Target, the two-component-system connector protein YcgZ from Duffyella gerundensis (possibly one domain of it): MLQQRRTPEAEHTVSDYMQSSNDAFPSSQETLGHIVTDIIRAGETVSRKAICAKLLARLSDNQDPELEKQYHELIALLLGRE

Starting binder, a nanobody numbered sequentially along its chain: QVQLVEYGGGSVQAGGYLRLSCVASGSDVSLYYMGWYRQAPGKERELVASIIRSGRTYYADSVKGRFTISRDNAKNTVYLQMNSLKPEDTAVYYCAAMQLGPGIEDYWGQGTQVTVSS

Computed backbone of the complex, before any changes:
Amino acid sequence: MLQQRRTPEAEHTVSDYMQSSNDAFPSSQETLGHIVTDIIRAGETVSRKAICAKLLARLSDNQDPELEKQYHELIALLLGRE
Amino acid sequence: QVQLVEYGGGSVQAGGYLRLSCVASGSDVSLYYMGWYRQAPGKERELVASIIRSGRTYYADSVKGRFTISRDNAKNTVYLQMNSLKPEDTAVYYCAAMQLGPGIEDYWGQGTQVTVSS
Repeated sequence: MLQQRRTPEAEHTVSDYMQSSNDAFPSSQETLGHIVTDIIRAGETVSRKAICAKLLARLSDNQDPELEKQYHELIALLLGRE
Repeated sequence: QVQLVEYGGGSVQAGGYLRLSCVASGSDVSLYYMGWYRQAPGKERELVASIIRSGRTYYADSVKGRFTISRDNAKNTVYLQMNSLKPEDTAVYYCAAMQLGPGIEDYWGQGTQVTVSS
């Protein structure tokens, strides 16, 4: 099994560490980690609202129903906590 | 900016139906990610259904196929049609509007009670 190998230029390529065979996609924790990393790299402050803003932006661009489900649920979790 | 008021809650027997309305003022619903959330006593608030600016919808697994969210921009109103109601749907239902700003801006209604008797 090629745990670290992907079909890099195909439309079904995911992150380098994920195997594509079993339709693995990021856990909620991995998604949050990627978003926090993006915020930090952009020089922005990490906050609940900043994370929600990134999730909302992803909903605008995303067409994968399972990822959309994850994004909606994460937004609900983060907005429910003021 | 936007103010949200929910209507249409009440008591119904299992298998029945209700339609909730979320009437907005101060801004247009078409500018927001709109959603219905619910909270039962002693439980976390959970997303029920949402409609994004493009009109695409999302439903929680527990309500998929039974509930329908819709948006009427002319009336500045978002609806939740709830069919085949179950006792576990009993909760306070909240309408929420969200948009991007320097982070995210979120606005909430006061909630409306839905009670489903077995």

The site is mostly helical. The target's Cys52, Ala53, Leu56, Leu59, Ile75, Ala76 and Leu79 offer a nonpolar surface, with Arg48 and Lys49 on one side and Glu68, Lys69, His72 and Glu73 on the other. The starting binder covers the nonpolar part with Tyr33 of CDR1, CDR3 and several framework residues, while CDR2 faces the area around the target's His72. All structures and outcomes here are computed predictions of the interface, and none is measured.

The first mutant carries Tyr33Phe, Ile52Ala and Ile104Gly, and its predicted affinity falls far below that of the starting design. Before these mutations, binder Tyr33 hydrogen-bonds to target His72 and rests on Leu56 and Leu59, binder Ile52 grazes Leu59 and His72, and binder Ile104 lies against Lys49, Cys52 and Leu56. The mutant cannot be placed reliably on the target. Trimming all three side chains probably removes too much contact, though their shares cannot be separated.

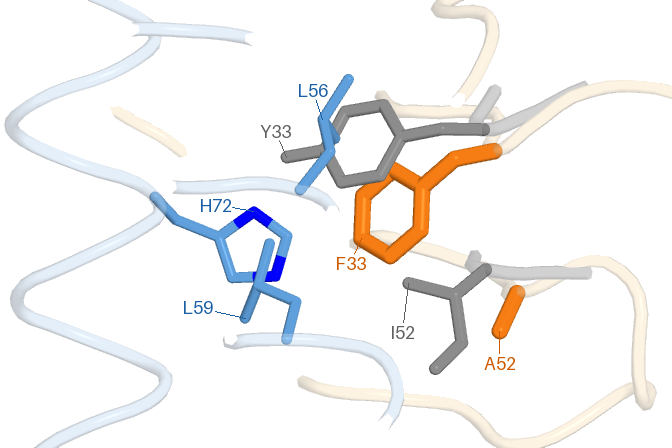
Tyr33Phe and Ile52Ala near target Leu56, Leu59 and His72, with old side chains in gray, new ones in orange and target residues in blue. In every panel, a dashed line is a polar contact in that particular model; the discussion ignores those that don't recur across predictions.

With Tyr58Asn, predicted binding weakens. In CDR2, the tyrosine lays its ring against the target's Lys69 and His72 and hydrogen-bonds to Glu73. This mutant also lacks a trustworthy binding pose, so its contacts are unknown. Asparagine can form hydrogen bonds, but plausibly lacks the reach and flat surface to replace the ring.

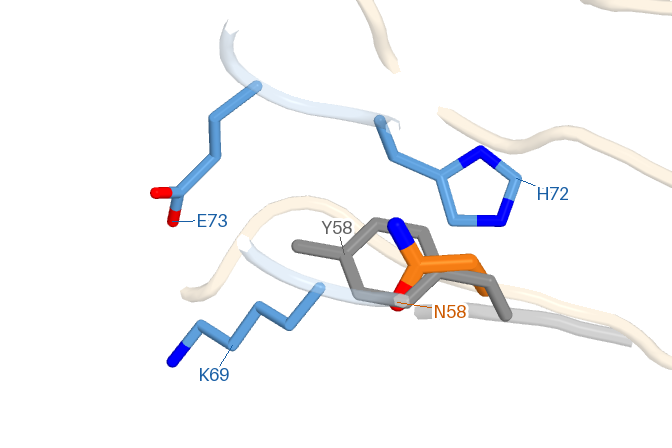
Tyr58Asn with target Lys69, His72 and Glu73.

The complex with the Met98Leu mutant is predicted to be tighter than the starting one. In CDR3, methionine touches the target's Ile75 and Leu79, whereas leucine sits between Leu56 and Leu79. Binder Tyr33 picks up Ile75, binder Glu105 gains a salt bridge to Lys49, and binder Ile104 lets go of Leu56. A branched, less flexible side chain may fit this nonpolar patch more snugly. The mutant becomes the running best.

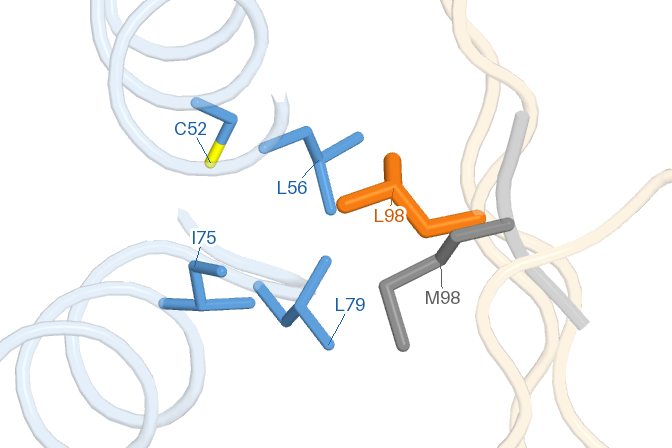
Met98Leu with target Cys52, Leu56, Ile75 and Leu79.

Next comes Arg56Ser, which is modelled to bind more weakly than the running best. The CDR2 arginine forms a salt bridge with target Glu68 and a hydrogen bond to the backbone of Leu59, while serine manages only a hydrogen bond to Glu68. Binder Tyr33 also loses the target's Leu59 and His72. New contacts from binder Tyr32 to target Leu56 and Ser60, and from binder Ile52 to Leu59, apparently fail to compensate.

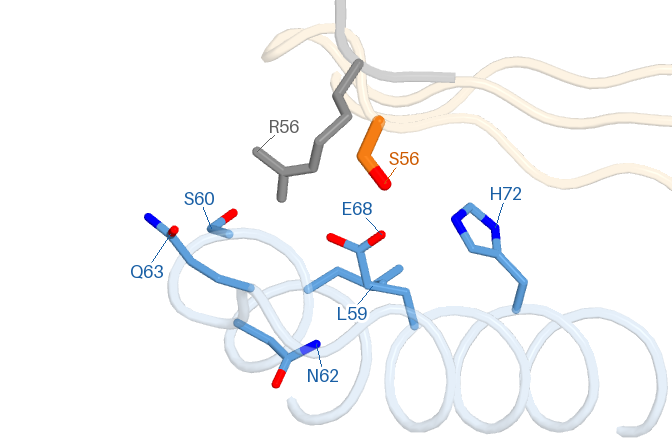
Arg56Ser with target Leu59, Glu68, His72 and nearby residues.

Against the running best, Leu98Phe is predicted to leave the nanobody a poorer binder. The ring keeps the target's Leu56 and Leu79 and adds Cys52, while the salt bridge to target Lys49 passes from binder Glu105 to Asp106. The extra bulk may shift CDR3 unfavorably, so touching more of the target is no guarantee of a better fit.

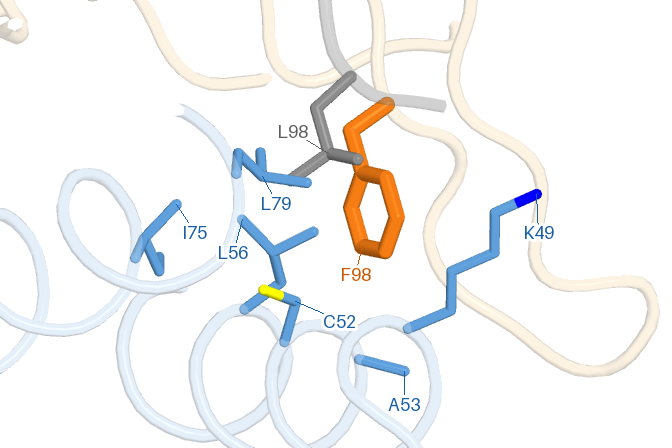
Leu98Phe with target Cys52, Leu56, Leu79 and nearby residues.

Mutating Tyr33Phe on its own lowers predicted affinity relative to the running best. Without its hydroxyl, the ring cannot hydrogen-bond to target His72. It leaves that residue and Leu59, keeps Leu56 and Ile75, and reaches Leu79. Binder Ile52 moves onto Leu59, but binder Leu100 loses target Leu56. The cost could lie in the missing hydrogen bond or in the rearranged packing.

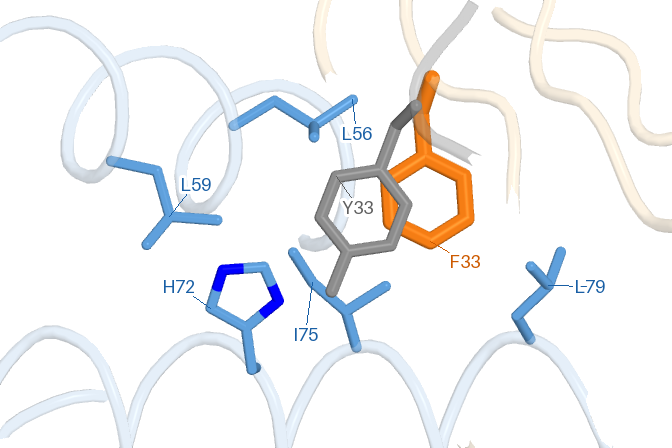
Tyr33Phe with target Leu56, Leu59, His72, Ile75 and Leu79.

With Ile104Met, predicted binding holds about steady. The CDR3 isoleucine touches target Lys49 and Ala53, and its backbone hydrogen-bonds to Lys49. Methionine keeps Ala53 and trades Lys49 for Cys52. Elsewhere, binder Tyr58 gains target Glu68, while binder Tyr33 loses Ile75 and Ser50 loses its bond to His72. These exchanges seem to cancel, and the running best keeps isoleucine.

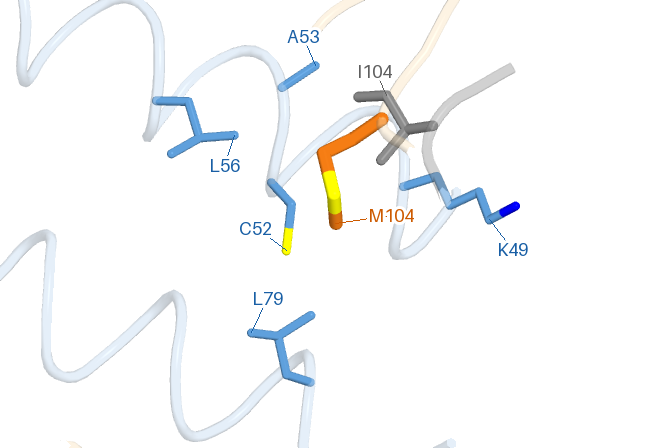
Ile104Met with target Lys49, Cys52, Ala53 and nearby residues.

The Glu105Ile mutant is expected to hold the target less tightly than the running best. Glutamate pairs with target Lys49, whereas isoleucine finds no lasting partner. Binder Arg45 also ends up against the like-charged target Arg81. Binder Ile104 regains target Leu56, but Leu98 loses it and Tyr33 loses Ile75. Removing an acid from beside a basic part of the target is a likely contributor.

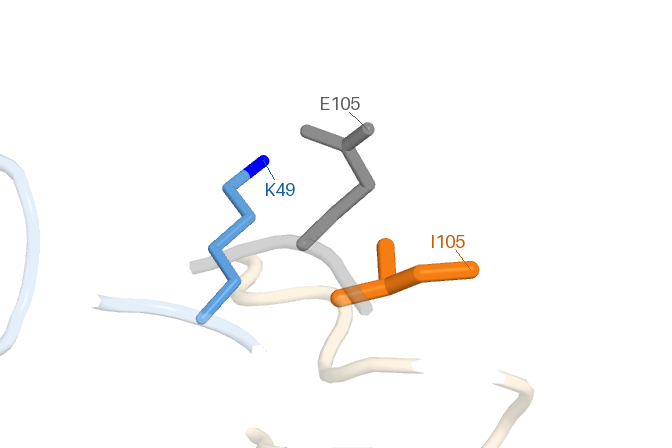
Glu105Ile with target Lys49.

Tyr32Asn, Arg56Ser and Ile104Leu are then combined, and the mutant is predicted to bind tighter than the running best. In CDR1, Asn32 touches target Leu56, where tyrosine had no stable contact. Binder Ser56 gives up arginine's salt bridge and backbone bond but hydrogen-bonds to both Glu68 and His72 of the target. Binder Leu104 stays against Lys49 and Ala53 without the backbone hydrogen bond. Binder Ile52 gains target Leu59, and Tyr58 adds packing against Glu73.

Binder Tyr33 leaves the target's Leu59 and His72, so its hydrogen bond is evidently dispensable in this setting. Since Arg56Ser alone was unfavorable, its effect may depend on its companions, and no single mutation can be credited. All three are carried forward.

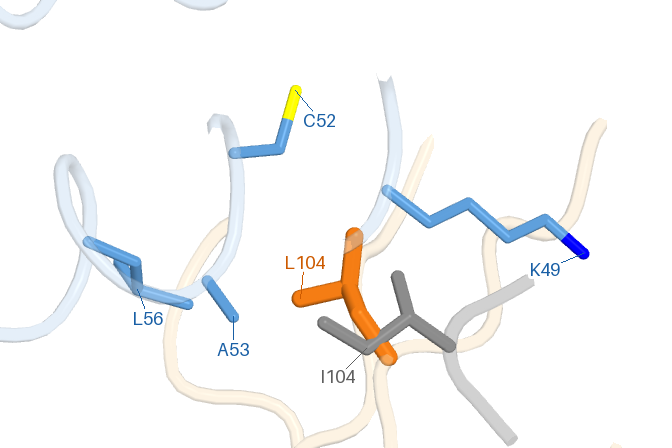
Ile104Leu with target Lys49, Cys52, Ala53 and Leu56.

Against this running best, Leu98His is predicted to make a much poorer binder. Histidine touches the same target residues as leucine, Leu56 and Leu79, so the contacts alone do not explain the drop. A reasonable inference is that burying a polar ring between leucines strips it of water without supplying a hydrogen-bond partner.

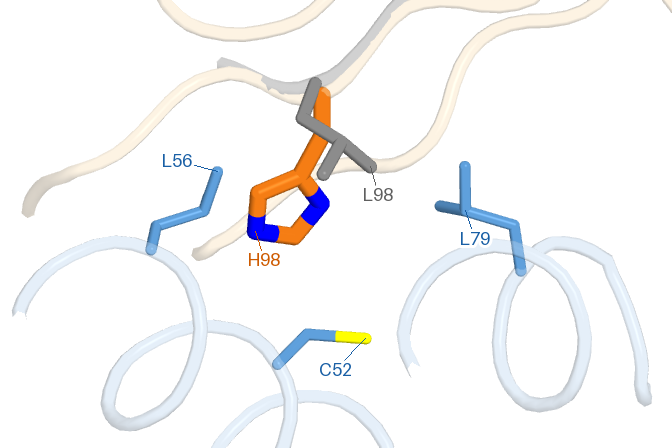
Leu98His with target Cys52, Leu56 and Leu79, the old binder overlaid on the new pose.

Mutating Thr57Ile in CDR2 raises predicted affinity above the running best. Threonine and isoleucine both only brush the target's His72, and the contacts offer no explanation for the gain. An effect on the loop holding binder Ser56 and Tyr58 is conceivable. The mutation is kept.

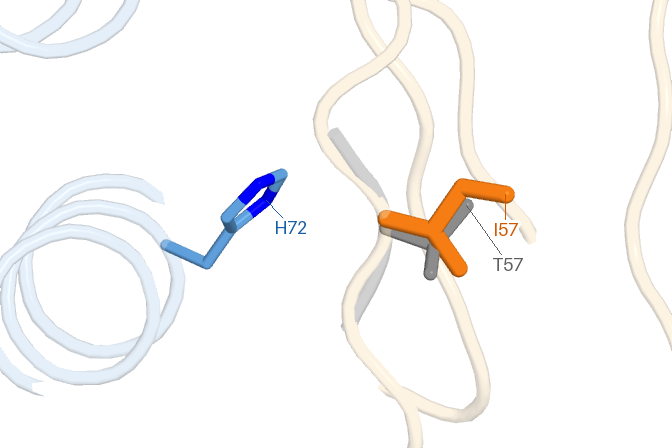
Thr57Ile with target His72.

With Tyr58Arg, predicted binding weakens sharply. Arginine turns the hydrogen bond with target Glu73 into a salt bridge and still touches His72, but abandons Lys69. Other contacts shift too: binder Tyr33 exchanges target Leu56 for His72, binder Ser56 loses its bond to Glu68, and binder Glu44 pairs with Arg81. Together with the asparagine result, this suggests that the tyrosine ring matters more than a polar link to Glu73. A positive charge may also sit poorly near the target's Lys69.

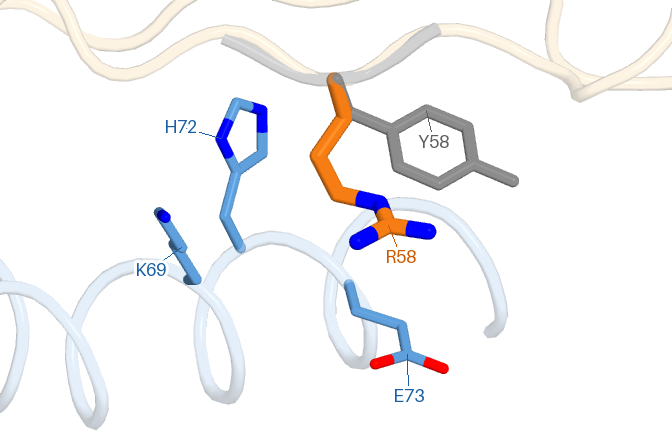
Tyr58Arg with target Lys69, His72 and Glu73, the old binder overlaid on the new pose.

The complex with the Ser56Phe mutant is modelled as far looser than the running best. Serine hydrogen-bonds to the target's Glu68 and His72, and phenylalanine merely presses against them. A bulky nonpolar ring probably shields these polar groups while leaving them unsatisfied.

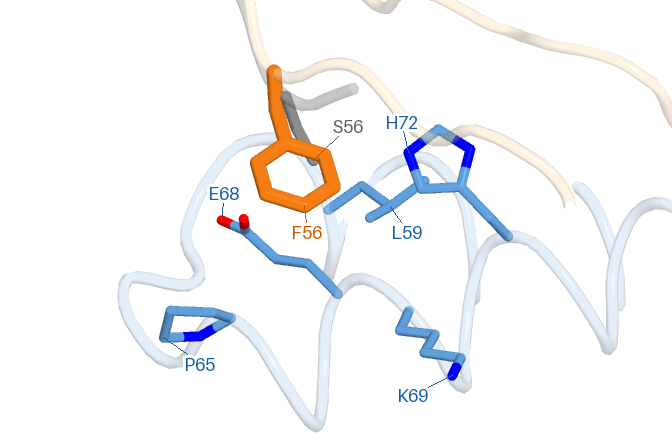
Ser56Phe with target Glu68, His72 and nearby residues.

Ser56Tyr, Leu100Tyr and Leu104Phe together give a mutant predicted to bind much more weakly than the running best. Binder Tyr56 lies against target Glu68 and His72 but hydrogen-bonds only to Glu68. In CDR3, Tyr100 meets target Ala53 as leucine did, and Phe104 keeps Lys49, Cys52 and Ala53. The larger rings reach no new partners and may crowd the interface. The result agrees with Ser56Phe, but cannot be assigned to one position.

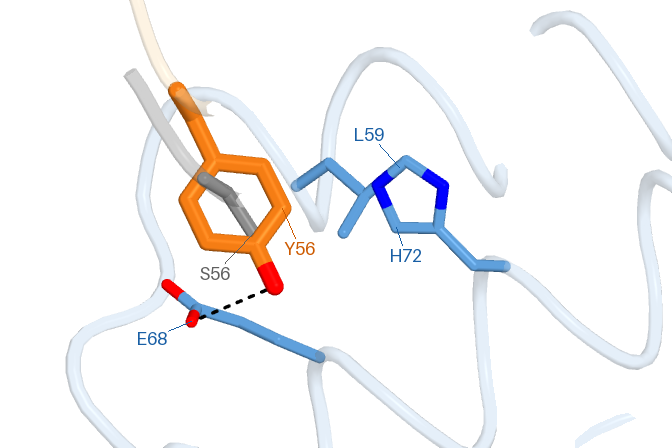
Ser56Tyr with target Leu59, Glu68 and His72.

Against the running best, Asp106Glu is predicted to make a better binder. The CDR3 aspartate only touches target Leu79. Glutamate retains that contact, forms a salt bridge with Arg48 and hydrogen-bonds to the backbone of Gly80. The charge is unchanged, so the extra methylene most likely brings the carboxylate within reach of these partners. This mutation is carried forward.

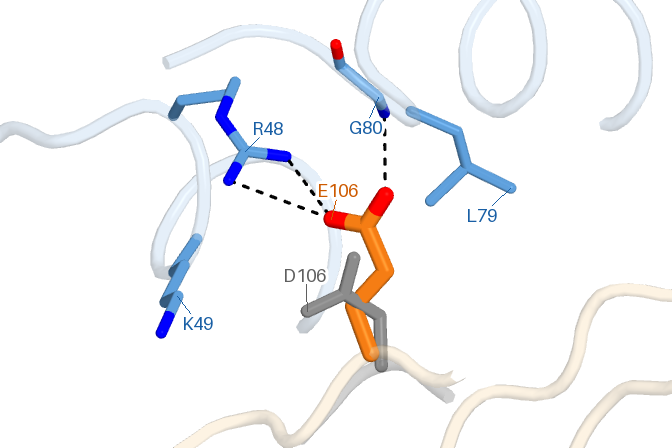
Asp106Glu with target Arg48, Lys49, Leu79 and Gly80.

Mutating Asn32Leu lowers predicted affinity far below the running best. Asparagine by now only skims target Leu56, and leucine makes no persistent contact. Binder Leu100 gains target Ala57 and Leu104 gains Ala53, but Tyr33 loses Leu79, Ser56 loses its bond to His72, and Leu104 loses Lys49. The effect therefore looks indirect, perhaps through the shape of CDR1.

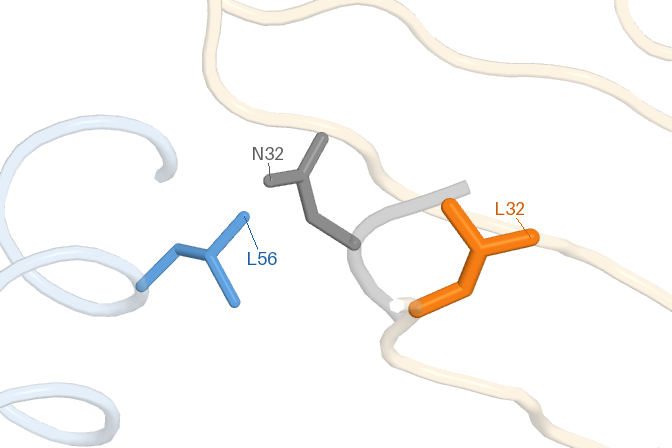
Asn32Leu with target Leu56.

The best design overall carries Tyr32Asn, Arg56Ser, Thr57Ile, Met98Leu, Ile104Leu and Asp106Glu. It has a confidently modelled interface and is predicted to bind far better than the starting design.

Final sequence: QVQLVEYGGGSVQAGGYLRLSCVASGSDVSLNYMGWYRQAPGKERELVASIIRSGSIYYADSVKGRFTISRDNAKNTVYLQMNSLKPEDTAVYYCAALQLGPGLEEYWGQGTQVTVSS

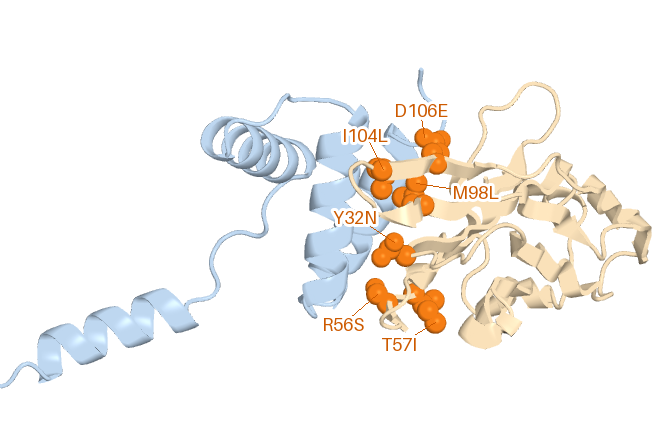
The whole final complex, with the target in pale blue, the binder in pale orange and side chains that differ from the start as orange spheres.

The predictions favor a binder that covers the target's Leu56, Ile75 and Leu79 with well-fitted hydrophobic side chains. Tyrosine at binder position 33 and leucine at 98 do this, flanked by leucines at 100 and 104, although the nonpolar choice at 104 seems to have some latitude. The binder's Ile52 covers target Leu59, and framework Tyr37, Leu47 and Trp108 line the stretch from Ala76 to Gly80.

Around the target's Glu68, His72 and Glu73, they favor tyrosine at binder position 58, beside the hydrogen bonds of Ser50 and Ser56. That last serine is favored only as introduced alongside Asn32 and Leu104. Toward the target's Arg48 and Lys49, they favor acids: glutamate at 106 for its reach, and glutamate over isoleucine at 105, though the latter's salt bridge is absent from the final model. Binder Asn32 and Ile57 are preferred despite little direct contact. The changes to avoid are rings at 56 or 98, asparagine or arginine at 58, phenylalanine at 33 and leucine at 32.